Student: The target is a YbgC/FadM family acyl-CoA thioesterase from Gammaproteobacteria.

Target sequence: MQGIVYYANYLKYLERARTEYFRFAGFEQGELIEKQGIAFAVRAIKVDYLKPAKFNDELLVITKVAEVKGASLIFHQTIVRAHSKHEIINKAVIKVACLDAQSMKVKAIPTLMIEQLT

Starting minibinder: MSFREQVERLLRDPEARRLVERILRAIENYEVDGERARPIDLRYDRRRGLLVVVNESPDGRKRLVIRVGRGVLELVFFVYPR

Tutor: Every structure and every verdict on binding here comes from computation rather than measurement.

Student: How does the binder's Ile27 to Ala mutant compare with its parent, the starting design?

Tutor: It is predicted to bind about as well, so the parent stays. Ile27, in the binder's second helix, rests against target Phe24. Alanine makes no lasting contact, and binder Tyr30 loses its hydrogen bond to target Glu20. Neither interaction seems essential here.

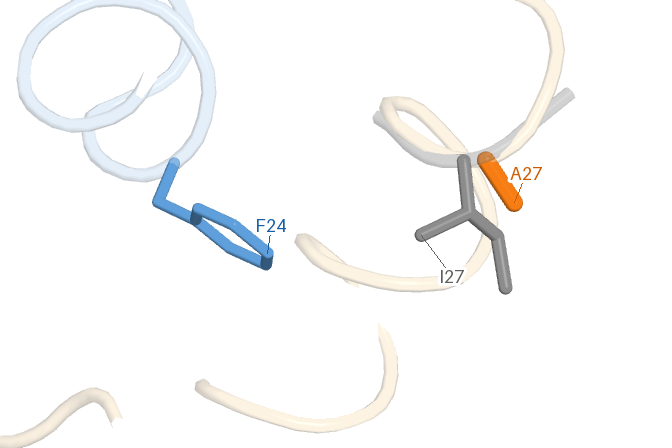
Ile27 to Ala beside target Phe24, with the old side chain gray, the new one orange and target residues blue. Throughout, dashed lines are the polar contacts of just the one model drawn; some don't hold up in repeat predictions, and the text doesn't count them.

Student: Is Arg70 to Met an upgrade?

Tutor: No, a predicted downgrade. Either side chain in this binder loop only grazes target Thr118. Elsewhere, binder Val79 gains contact with target Val5 and binder Tyr30 loses its bond to target Glu20, but the contacts don't clearly explain the decline.

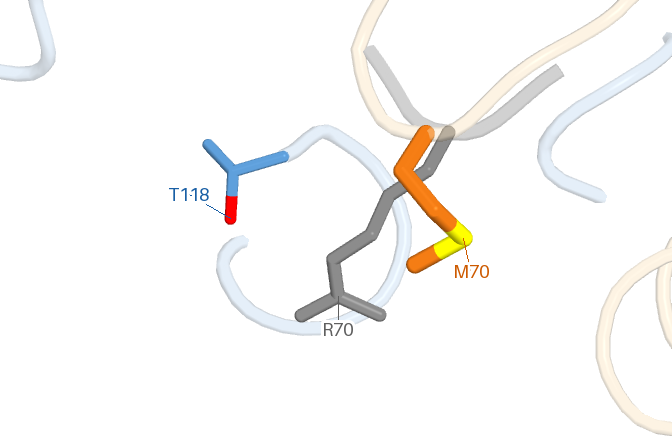
Arg70 to Met near target Thr118.

Student: After Glu74 to Arg, does the binder attach better?

Tutor: No, it is predicted to attach far less well. Glu74, on the binder's fourth strand, lies against target Leu60 and Ile62. With arginine, the binder cannot be placed reliably. The charge reversal may be responsible, though there are no dependable new contacts to inspect.

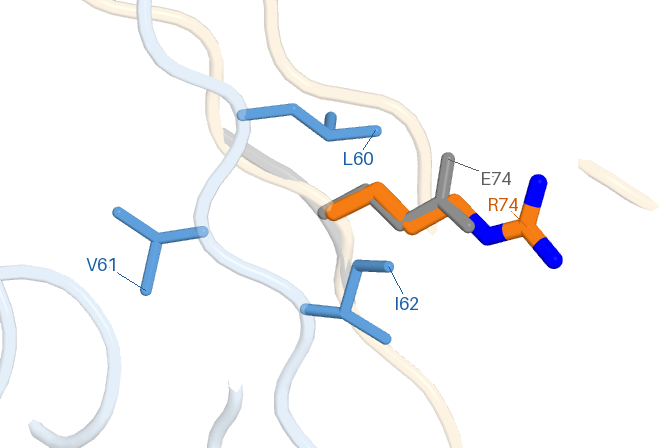
Glu74 to Arg with target Leu60, Val61 and Ile62.

Student: Could Arg22 to Phe give a tighter hold?

Tutor: No, the computed hold is far looser. Arg22, in the binder's second helix, hydrogen-bonds to target Gln116. A phenylalanine side chain cannot make that bond, which may be why this mutant has no trustworthy docked arrangement.

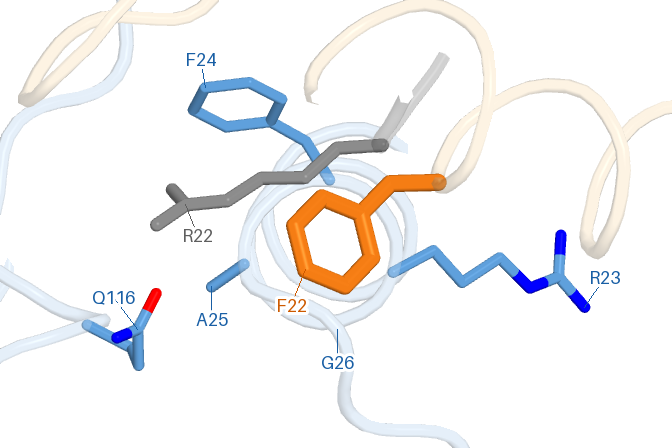
Arg22 to Phe with target Arg23, Phe24 and Gln116.

Student: How does Phe78 to Tyr compare with the parent?

Tutor: It is predicted to bind more weakly. This fourth-strand ring keeps touching target Asn56 and adds a hydrogen bond to it. However, binder Ala26, Ile66 and Leu73 all lose contact with target Phe24. That may outweigh the new bond and other gains, such as binder Leu19 reaching the same Phe24.

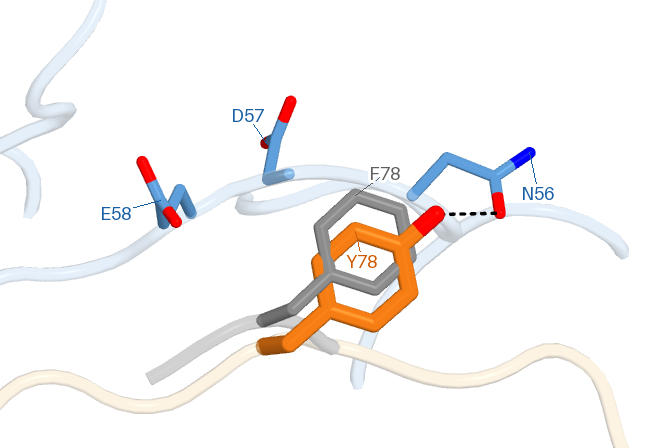
Phe78 to Tyr with target Asn56, Asp57 and Glu58.

Student: Is Ile23 to Met an upgrade?

Tutor: Yes, a predicted upgrade, and this mutant becomes the parent. Both residues meet target Phe24 from the second helix. Binder Val79 gains target Val5, while binder Tyr30 loses its bond to target Glu20. Those same shifts accompany Arg70 to Met, so a likelier explanation is that an unbranched side chain fits better beside the ring.

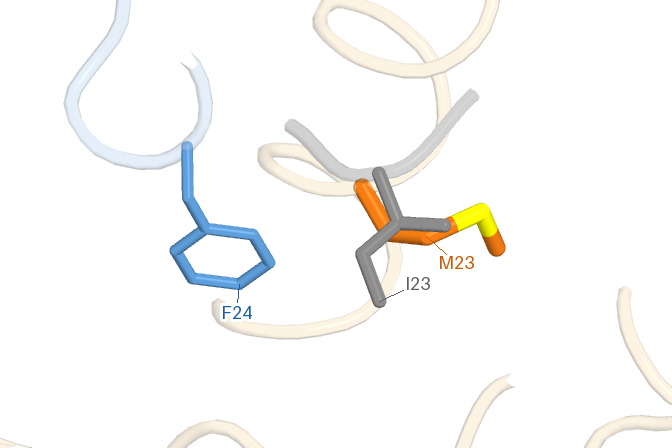
Ile23 to Met beside target Phe24.

Student: Does the binder attach better after Val76 to Leu?

Tutor: No, about as before in the prediction, so valine stays. On the fourth strand it touches target Glu58. The longer leucine also reaches target Leu60, with no evident benefit.

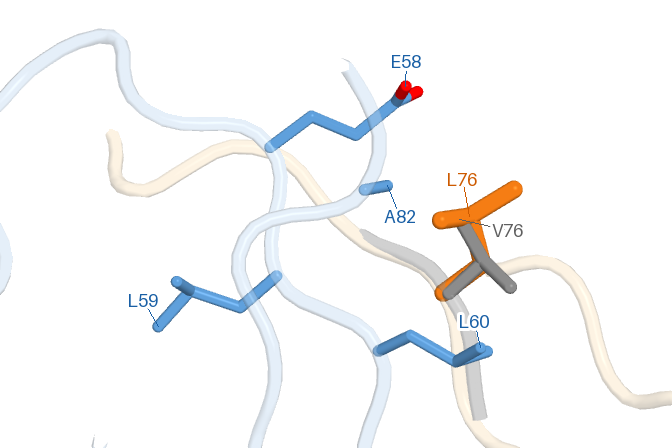
Val76 to Leu with target Glu58, Leu59 and Leu60.

Student: Could Lys62 to Arg tighten the hold?

Tutor: No, the modelled hold stays similar. The swap preserves the positive charge at a binder loop position where neither residue consistently meets the target.

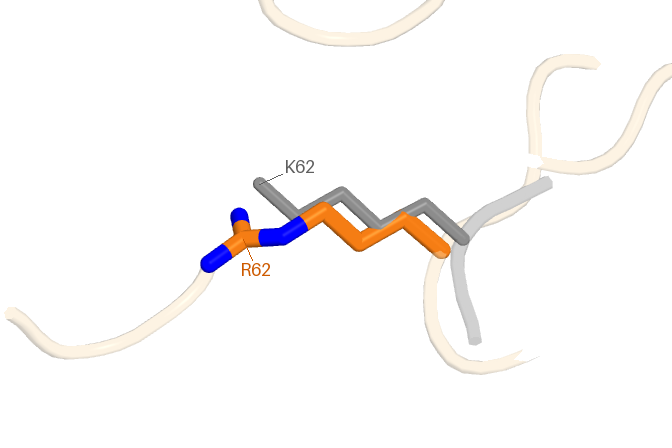
Lys62 to Arg, with no target residue near enough to draw.

Student: Describe how the Tyr80 to Trp mutant binds.

Tutor: It is expected to bind much as the parent does. Either ring in this binder loop only brushes target Phe55, so the extra bulk seems to go unused. Binder Val79 loses target Val5 at no apparent cost.

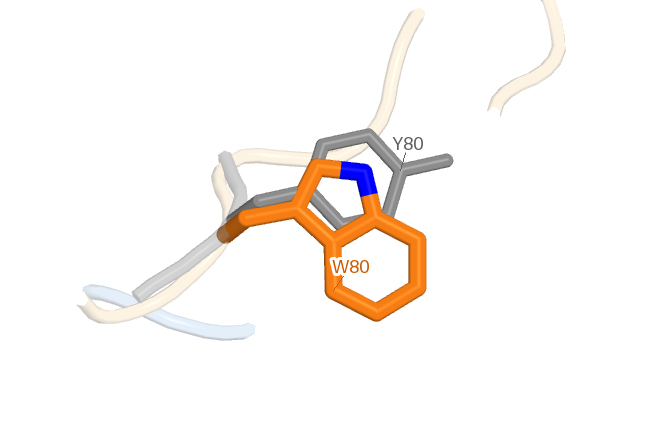
Tyr80 to Trp, shown without target residues.

Student: Is Glu74 to Met an upgrade?

Tutor: No, a computed downgrade. Methionine lies against target Leu60 and Ile62 just as glutamate does, although those greasy neighbours might seem to suit it better. Since arginine also fares worse here, the negative charge may matter, but no specific contact shows why.

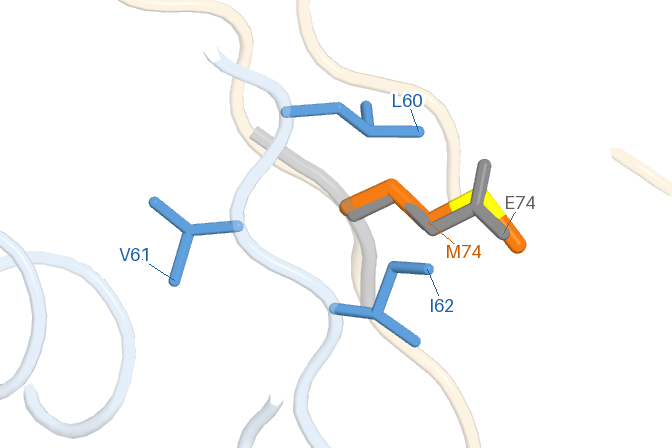
Glu74 to Met with target Leu60, Val61 and Ile62.

Student: After Arg82 to Met, does the binder attach better?

Tutor: No, predicted attachment is about the same. Arginine at the binder's tail leans on target Phe55, while methionine finds no stable partner, suggesting that this contact contributes little.

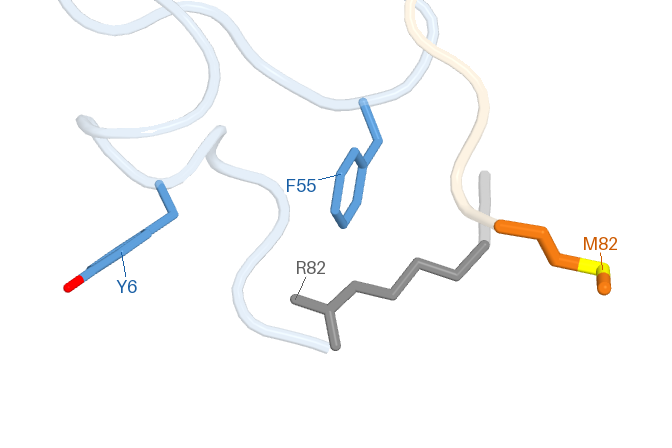
Arg82 to Met with target Tyr6 and Phe55.

Student: Could Ile66 to Asn give a tighter hold?

Tutor: Yes, a tighter predicted hold, so the swap joins Met23 in the parent. On the binder's third strand, isoleucine only skims target Glu20. Asparagine hydrogen-bonds to that glutamate and touches target Phe24. Binder Ile27 also meets that ring, and binder Tyr30 bonds to target Arg16 and Glu20, although binder Arg22 and Val79 lose some packing. An amide plausibly suits the nearby carboxylate better than a hydrocarbon does.

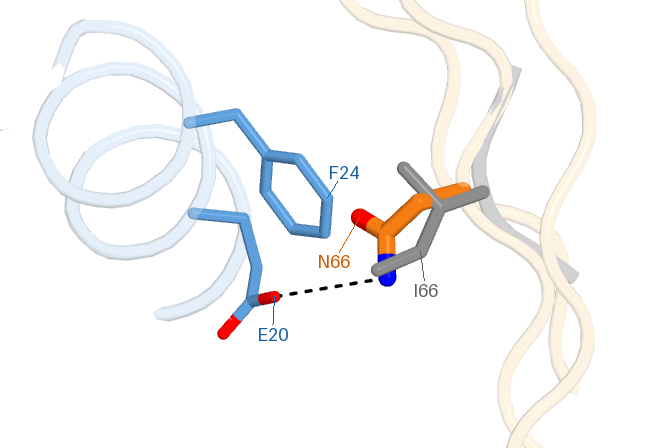
Ile66 to Asn with target Glu20 and Phe24.

Student: How does Val79 to Arg compare with that parent?

Tutor: It is predicted to bind far more weakly. Val79, on the binder's fourth strand, nestles among target Phe55, Asp57 and Leu59, and its backbone pairs with target Asn56 and Asp57. Arginine keeps only glancing contacts and loses the pairing. Farther off, binder Asn66 loses its bond to target Glu20. A long, charged side chain probably cannot fit where the compact valine sits.

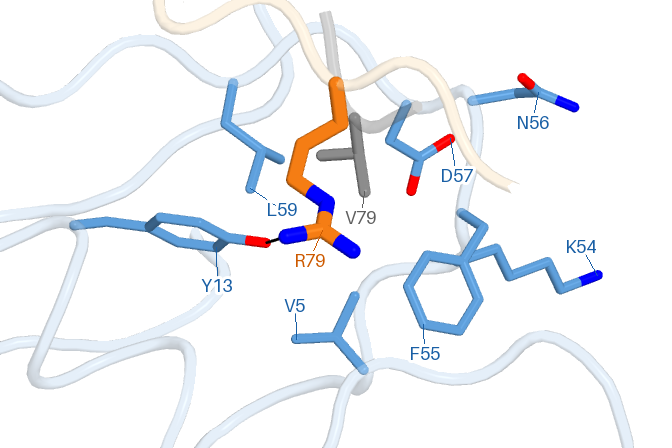
Val79 to Arg with target Phe55, Asn56, Asp57 and Leu59.

Student: Is Leu75 to Tyr an upgrade?

Tutor: No, a predicted downgrade. Both fourth-strand residues sit against target Arg16, Ala17 and Glu20 and pair with the backbone of target Val61. But binder Tyr30 and Glu31 lose hydrogen bonds to target Arg16, as does binder Arg70 to target Thr118. The larger ring may nudge its surroundings out of position.

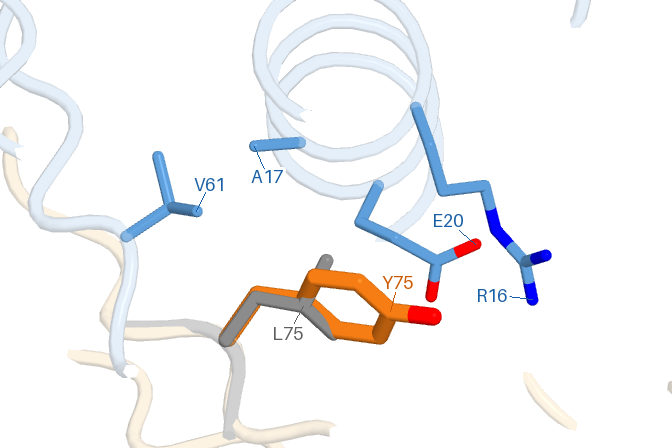
Leu75 to Tyr with target Arg16, Ala17, Glu20 and Val61.

Student: Does the binder attach better after Met23 to Ser?

Tutor: Yes, it is computed to attach better, and serine replaces methionine in the parent. It still touches target Phe24. Binder Tyr30 now meets that ring too, giving up its bonds to target Arg16 and Glu20 and its contact with target Arg23. Binder Phe77 gains target Arg16, and binder Phe78 gains target Glu58. Perhaps a smaller, still unbranched residue lets its neighbours settle more closely.

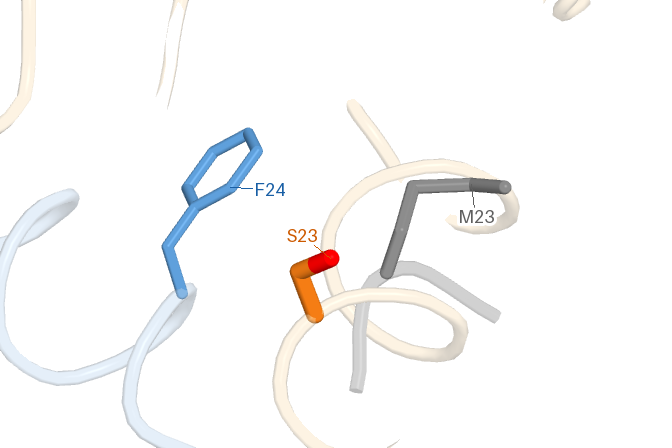
Met23 to Ser beside target Phe24.

Student: Could Tyr30 to Trp tighten the hold?

Tutor: No, the expected hold stays similar. Tyrosine in this binder loop touches target Glu20 and Phe24, and tryptophan keeps only the latter. Binder Leu75 and Phe77 shift their contacts too, with no net advantage.

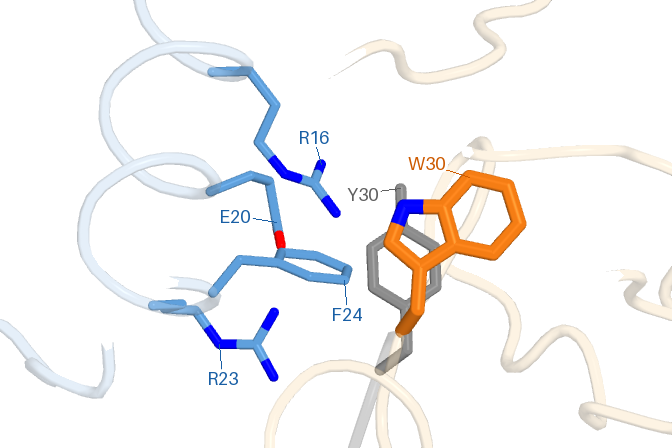
Tyr30 to Trp with target Arg16, Glu20, Arg23 and Phe24.

Student: How does the Phe77 to Trp mutant bind?

Tutor: About like the parent, by prediction. This fourth-strand position keeps its contacts with target Tyr13 and Arg16 and its backbone pairing with target Leu59, but loses target Val61. Either aromatic seems acceptable.

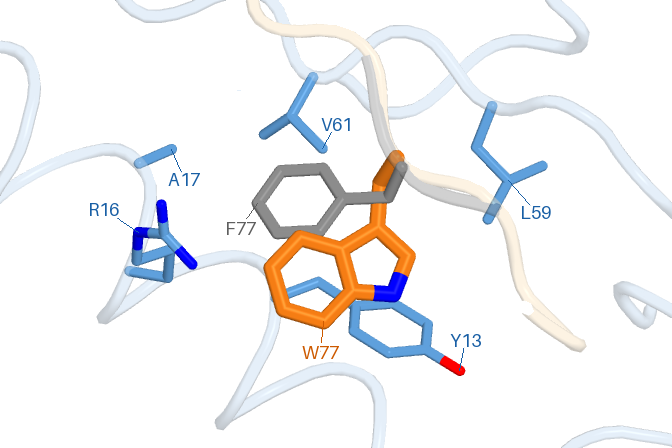
Phe77 to Trp with target Tyr13, Arg16, Leu59 and Val61.

Student: Is Val76 to Pro an upgrade?

Tutor: No, more of a predicted sidegrade. Valine's contact with target Glu58 gives way to faint ones with target Leu59 and Leu60, and binder Leu75 loses target Ala17. Proline often disrupts strands because it lacks a backbone NH. Here its neighbours make the backbone bonds to the target, which may explain the tolerance.

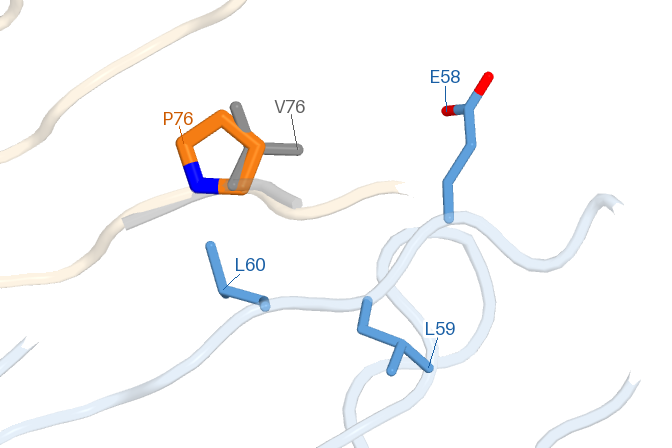
Val76 to Pro with target Glu58, Leu59 and Leu60.

Student: Which design is best overall?

Tutor: The one carrying Ile23 to Ser and Ile66 to Asn, which is predicted to bind far better than the start.

Its sequence: MSFREQVERLLRDPEARRLVERSLRAIENYEVDGERARPIDLRYDRRRGLLVVVNESPDGRKRLVNRVGRGVLELVFFVYPR

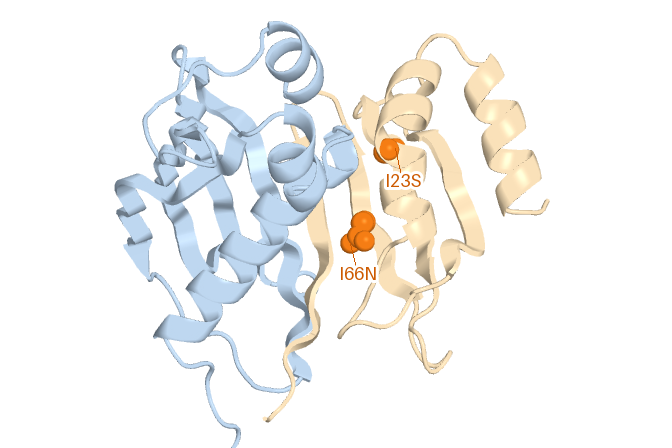
The final complex, with the target pale blue, the binder pale orange and side chains that differ from the start as orange spheres.

Student: What does this target want from a binder?

Tutor: The predictions favor a strand that pairs with the target's own through the backbones of binder Leu73, Leu75, Phe77 and Val79. Their side chains are hydrophobic, and size appears to matter: leucine over tyrosine at 75, phenylalanine or tryptophan at 77, and compact valine over arginine at 79.

They also favor surrounding target Phe24 with binder Ser23, Ala26, Ile27, Tyr30, Val68 and Leu73, keeping position 23 small. Polar asparagine is preferred to isoleucine at binder position 66, although its bond to target Glu20 does not persist in the final model.

Finally, they favor keeping binder Arg22, which bonds to the backbone of target Glu115 and Gln116, along with binder Arg70, Glu74 and Phe78. The swaps tried at binder positions 27, 30, 62, 76, 80 and 82 change little. The ones most to avoid are phenylalanine at 22 and arginine at 74 or 79.